# Interface variants of an antibody Fv against replication factor A protein 3

The target is replication factor A protein 3 from Plasmodiidae, a subunit of the complex that coats single-stranded DNA. The sequence used may represent one domain.

Target sequence: MDNMDEENNYNFHESNEVNYNEEFAQIKVGQLISEKYLADFINKDIFFIGEIMNIEGNVINVKSVNGNYVDCILKDNNFNTDSKYIGIKGIVSDDLKIIETRGIVLLQDINFEIVNDYINISMENKDSEVFIPSY

Starting Fv: VH: EVQLVQSGAEVKKPGSSVKVSCKASGYTFTRYYYSWVRQAPGQGLEWMGEIIADNGITYYAQKFQGRVTITADESTSTAYMELSSLRSEDTAVYYCARIFLGVTSGVDYWGQGTLVTVSS VL: NFMLTQPHSVSESPGKTVTISCTRSSGKIRAALLQWYQQRPGSAPTTVIYRAKYRPSGVPDRFSGSIDSSSNSASLTISGLKTEDEADYYCQSSDLPLYIRVFGGGTKLTVL

The site spans a helical stretch (E35 to D40), a strand segment (G67 to D71) and a patch running from D94 to K97. Antibody residues carry the prefix VH or VL, and unprefixed residues belong to the target. Numbering is sequential along each chain.

All structures and outcomes here are computational predictions, and none has been measured experimentally. Each variant is built on and compared with the template, the best design up to that point.

## 1. VL R51Y

The CDR-L2 edit VL R51Y ranks far lower than the starting template. The arginine lies against D95 and forms a salt bridge with it, whereas the variant has no reliably modelled binding mode. Tyrosine cannot supply a positive charge, so loss of that pairing is a plausible cause, although the ring may also fit poorly.

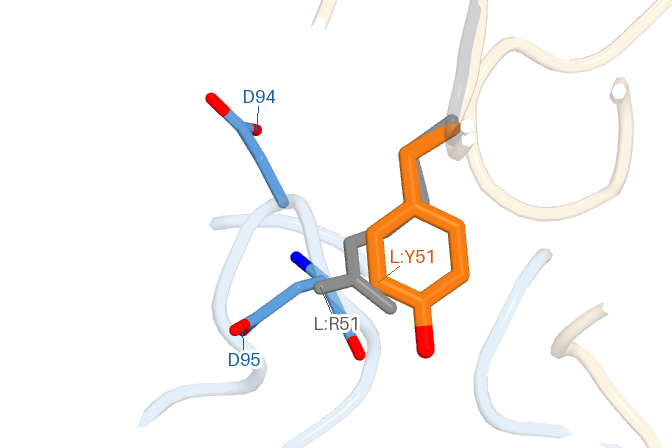
VL R51Y is overlaid on the template's pose near D94 and D95, with the old side chain gray, the new one orange and target residues blue. These views use one predicted model apiece and draw its polar contacts as dashes; the text follows the consensus of the predictions, so the two can differ.

## 2. VH R31F, VH Y33F and VL R30K

Together, VH R31F, VH Y33F and VL R30K are predicted to be severely damaging. In the template, VH Y33 hydrogen-bonds to N68 and the Y69 backbone, VL R30 engages A39 and D40, and VH R31 has no lasting contact. The variant cannot be placed with confidence. Removing the tyrosine hydroxyl may contribute, but the edits are not separated.

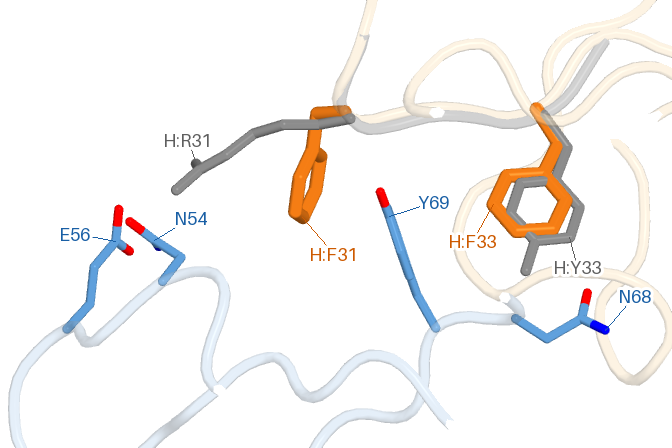
VH R31F and VH Y33F are overlaid on the template's pose beside N54, E56, N68 and Y69.

## 3. VL A32V and VL P97S

The pair VL A32V and VL P97S underperforms greatly in silico. VL A32 in CDR-L1 sits against target L96, while VL P97 in CDR-L3 only grazes K36. Branched valine may crowd a space suited to alanine, though no dependable pose is available to confirm this.

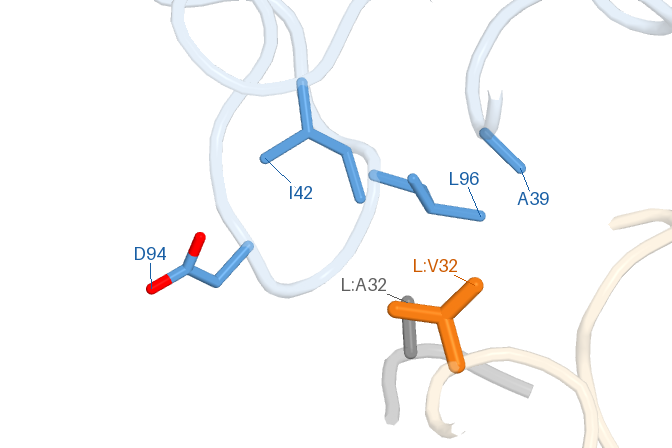
VL A32V is shown with target A39, I42, D94 and L96.

## 4. VH D54V, VL R30V and VL A32M

Combining VH D54V, VL R30V and VL A32M gives a design that ranks far lower. Its placement is uncertain, but valine side chains cannot reproduce the hydrogen bond from VH D54 to Y69, or the polar links from VL R30 to A39 and D40. Methionine also adds bulk beside target L96. Any of these changes could be responsible.

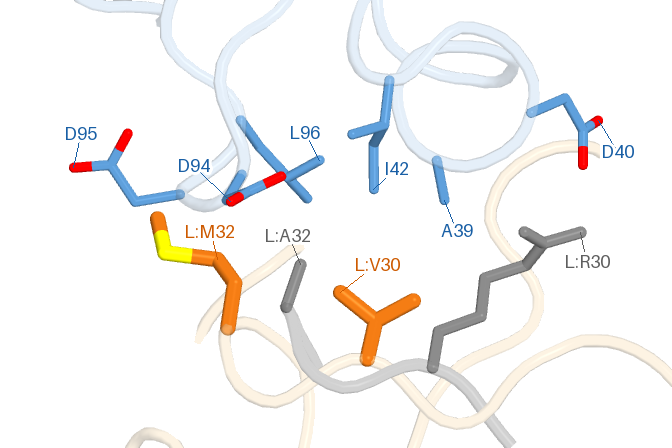
VL R30V and VL A32M appear with target A39, D40, I42 and D94 to L96.

## 5. VL P97R

The CDR-L3 edit VL P97R outperforms the template in silico. Where proline merely brushes K36, arginine rests against Y37 and forms salt bridges with D40 and D127. A long cationic side chain appears to reach acidic groups that the compact proline ring cannot. This variant becomes the template.

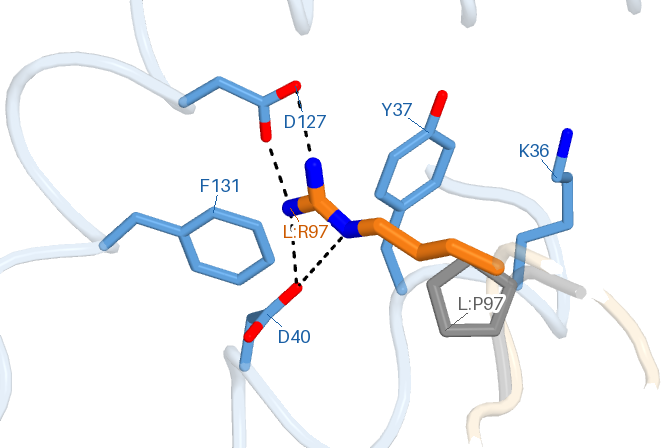
VL P97R is drawn among K36, Y37, D40, D127 and F131.

## 6. VH N55Y

In CDR-H2, VH N55Y is predicted to be highly damaging. The asparagine hydrogen-bonds to the backbone of G67, and with tyrosine no convincing complex emerges. A bond to the main chain demands a particular distance and angle, which a much larger aromatic residue probably cannot meet.

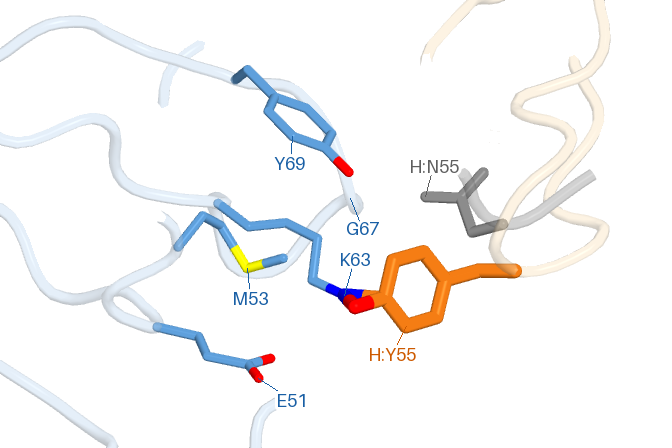
VH N55Y is shown beside E51, M53, K63, G67 and Y69.

## 7. VH R31I, VL G27E and VL L96Y

A variant carrying VH R31I, VL G27E and VL L96Y ranks far below the template. Of the original residues, only VL L96 makes a substantial contact, against K36. Tyrosine could be too large beside this helix, but the variant's pose is unresolved, and the other edits might alter loop shape or charge balance.

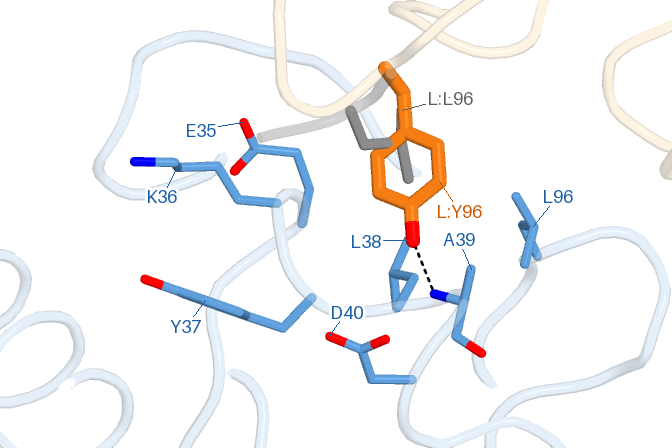
VL L96Y appears with target residues E35 to D40 and L96.

## 8. VH T104D and VL R30I

VH T104D with VL R30I is predicted to be advantageous. In CDR-H3, threonine's contact with target L96 gives way to a salt bridge between aspartate and K97. In CDR-L1, isoleucine gives up arginine's hydrogen bond to the A39 backbone but nestles against both A39 and I42. Meanwhile, VL R51 ceases to lie against D95.

Each new side chain seems matched to its surroundings, an acid facing lysine and a hydrocarbon facing a nonpolar patch, so neither can take sole credit. Both edits enter the template.

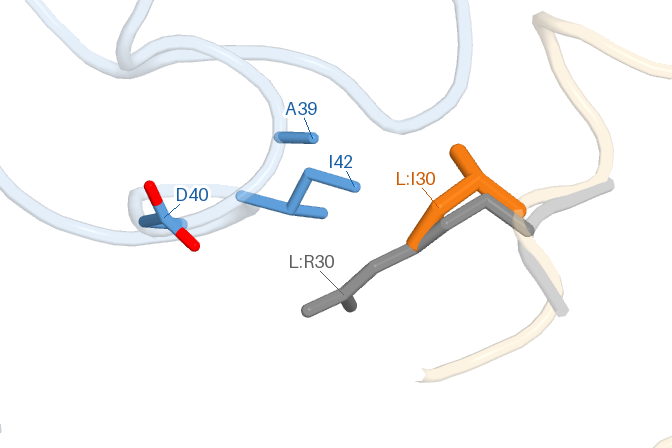
VL R30I is drawn with A39, D40 and I42.

## 9. VH L101I and VL Y54R

VH L101I and VL Y54R together rank about level with the template. Isoleucine preserves leucine's packing against Y69. The new arginine forms a salt bridge with D95, which tyrosine scarcely reaches, but the template's bridge between VH D54 and K63 disappears. Gain and loss may cancel, and neither edit is retained.

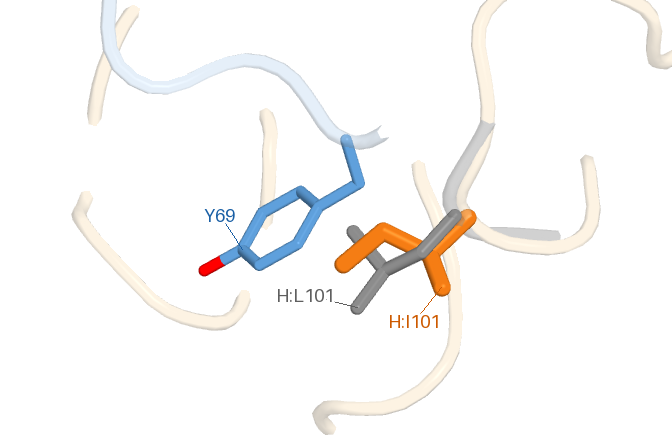
VH L101I is shown next to Y69.

## 10. VH V103I and VH D104Y

The neighbouring CDR-H3 edits VH V103I and VH D104Y underperform in silico. VH V103 fits against E35 and N68 and shares a main-chain hydrogen bond with Y69, whereas isoleucine only skims N68. Tyrosine trades the K97 salt bridge for contact with target E35 and L96.

Elsewhere, new packing by VH I52 and VL R51 accompanies the loss of contacts from VH D54 to K63, VH L101 to Y69 and VL A32 to D95. The pattern suggests that the added bulk shifts the loop away from the strand.

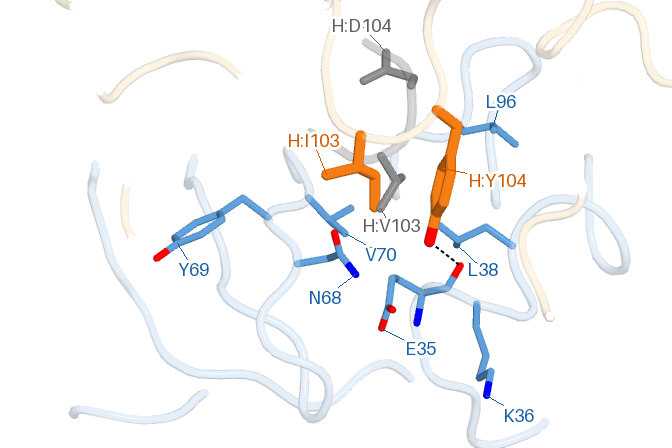
VH V103I and VH D104Y appear with target E35, K36, L38, N68 to V70 and L96.

## 11. VH Y33F and VL R97K

With VH Y33F and VL R97K, the design ranks lower. Phenylalanine lies against N68 and Y69 but lacks the hydroxyl that bonds to N68. Lysine keeps the contact with Y37 and the salt bridge to D40, and VH V103 gains contact with target L96. The missing hydrogen bond is the more evident explanation, although lysine's shorter reach could also matter.

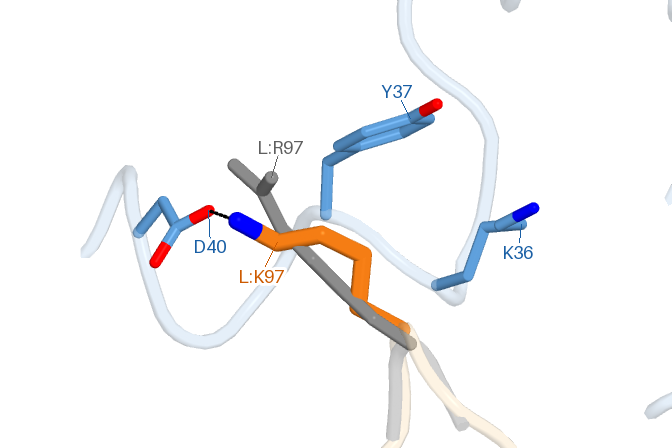
VL R97K is drawn beside K36, Y37 and D40.

## 12. VH L101Y

On its own, VH L101Y is predicted to be damaging. Leucine presses against the Y69 ring, while tyrosine makes only glancing contact with N61 and D71. New packing between VH D104 and target L96 apparently fails to compensate. This CDR-H3 position seems to need a side chain that can stay on Y69.

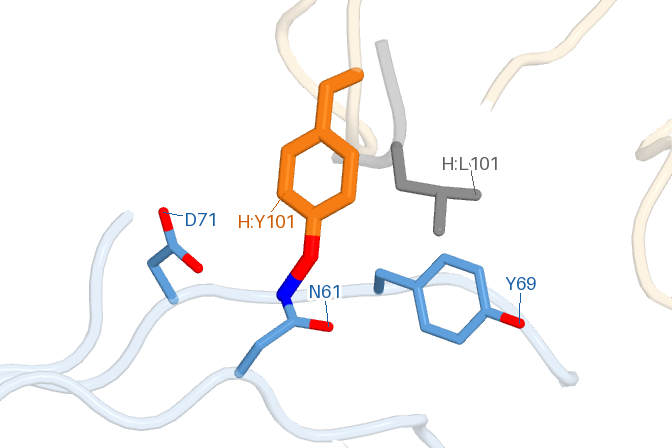
VH L101Y is shown with N61, Y69 and D71.

## 13. VL R51K and VL L96V

The edits VL R51K and VL L96V are predicted to be tolerated, leaving the ranking essentially unchanged. Lysine, like arginine, places a positive charge near K97, so any repulsion presumably persists. Valine maintains leucine's contact with K36, suggesting that a smaller aliphatic group suffices. The template stays as it is.

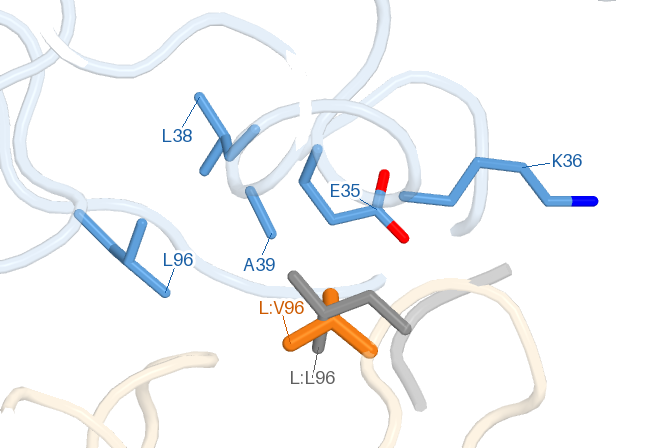
VL L96V appears among target E35, K36, L38, A39 and L96.

## 14. VH L101V, VH V103S and VL L33M

The combination of VH L101V, VH V103S and VL L33M underperforms by a wide margin in silico. All the replaced residues provide packing: VH L101 with Y69, VH V103 with E35 and N68, and VL L33 with target L96. Shorter or more polar side chains in CDR-H3 may leave the strand poorly covered, but without a trustworthy pose the cause remains open.

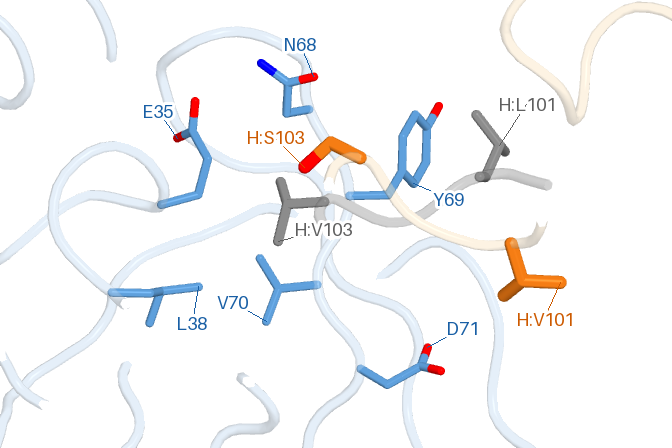
VH V103S and VH L101V are overlaid on the template's pose near E35, L38 and N68 to D71.

## 15. VH Y33R, VH L101K and VH G102T

A variant carrying VH Y33R, VH L101K and VH G102T ranks higher than the template. Arginine preserves the hydrogen bond to N68, and lysine still lies along Y69, presumably through its methylene groups. Threonine adds packing against Y69, which glycine hardly contacts. VH I57 also settles against G67, while VH D54 loses its salt bridge to K63.

Fuller coverage of the strand may explain the gain, though no edit is tested alone. All three are carried forward.

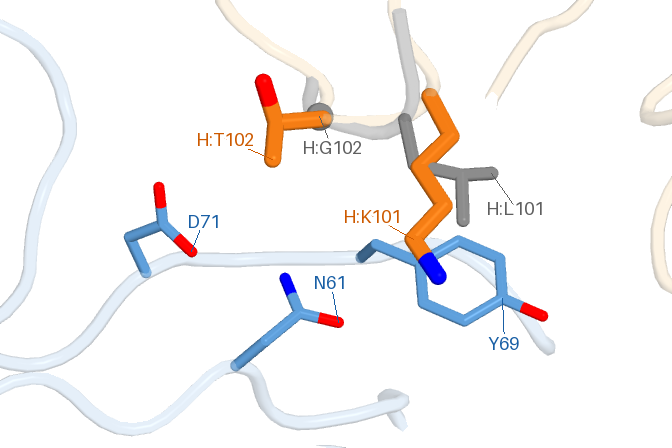
VH L101K and VH G102T are drawn with N61, Y69 and D71.

## 16. VH I57L

The CDR-H2 edit VH I57L ranks about the same as the template. Both isomers rest against G67, and an added contact between VH I52 and Y69 brings no evident benefit. The position of the branch seems to matter little here, and the edit is not kept.

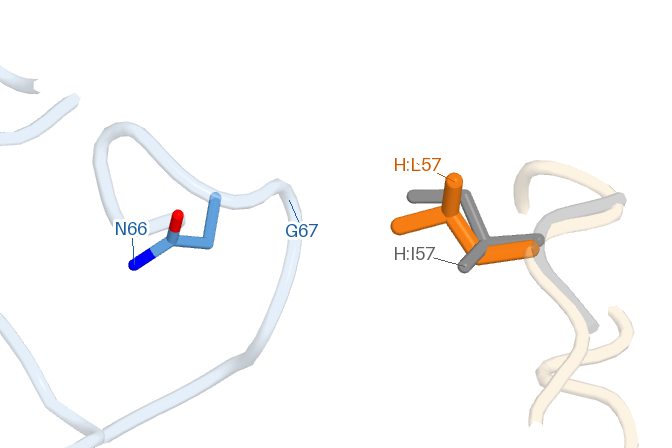
VH I57L is shown beside N66 and G67.

## Final design and target preferences

The best design overall is variant 15, which ranks far higher than the start and has a confidently predicted interface. It carries VH Y33R, VH L101K, VH G102T, VH T104D, VL R30I and VL P97R.

Final Fv: VH: EVQLVQSGAEVKKPGSSVKVSCKASGYTFTRYRYSWVRQAPGQGLEWMGEIIADNGITYYAQKFQGRVTITADESTSTAYMELSSLRSEDTAVYYCARIFKTVDSGVDYWGQGTLVTVSS VL: NFMLTQPHSVSESPGKTVTISCTRSSGKIIAALLQWYQQRPGSAPTTVIYRAKYRPSGVPDRFSGSIDSSSNSASLTISGLKTEDEADYYCQSSDLRLYIRVFGGGTKLTVL

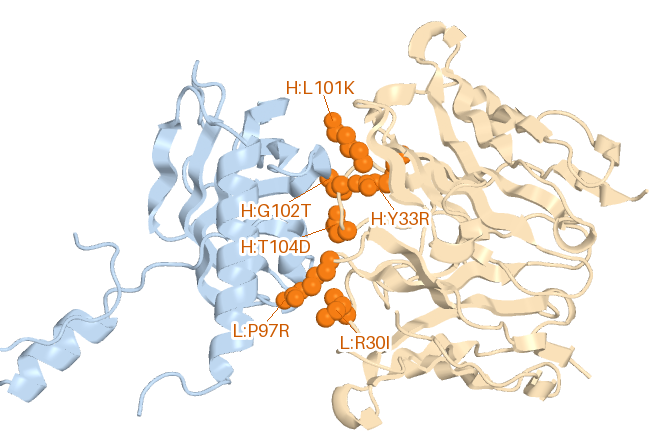
The final complex is shown with the target pale blue, the binder pale orange and side chains that differ from the start as orange spheres.

Along the target strand, the predictions favor hydrogen bonds surrounded by close packing. VH R33 and VH Y59 bond to N68, VH N55 to the G67 backbone, and VH D54 to Y69. An aliphatic stretch at VH 101 and threonine at VH 102 cover Y69, while VH V103 pairs with its backbone.

At the helices, they favor arginine at VL 97 for D40 and D127, aliphatic residues at VL 30 and VL 96, and VL Y99 bonding to E35 and nearby N66. Compact VL A32 and nonpolar VL L33 cover target L96, and an acid at VH 104 complements K97.

The clearest predicted liabilities are tyrosines at VH 55, VH 101 and VL 51, each tested alone. Combined edits argue more tentatively against removing the hydrogen-bonding group at VH 33, enlarging VL A32 or replacing VH V103.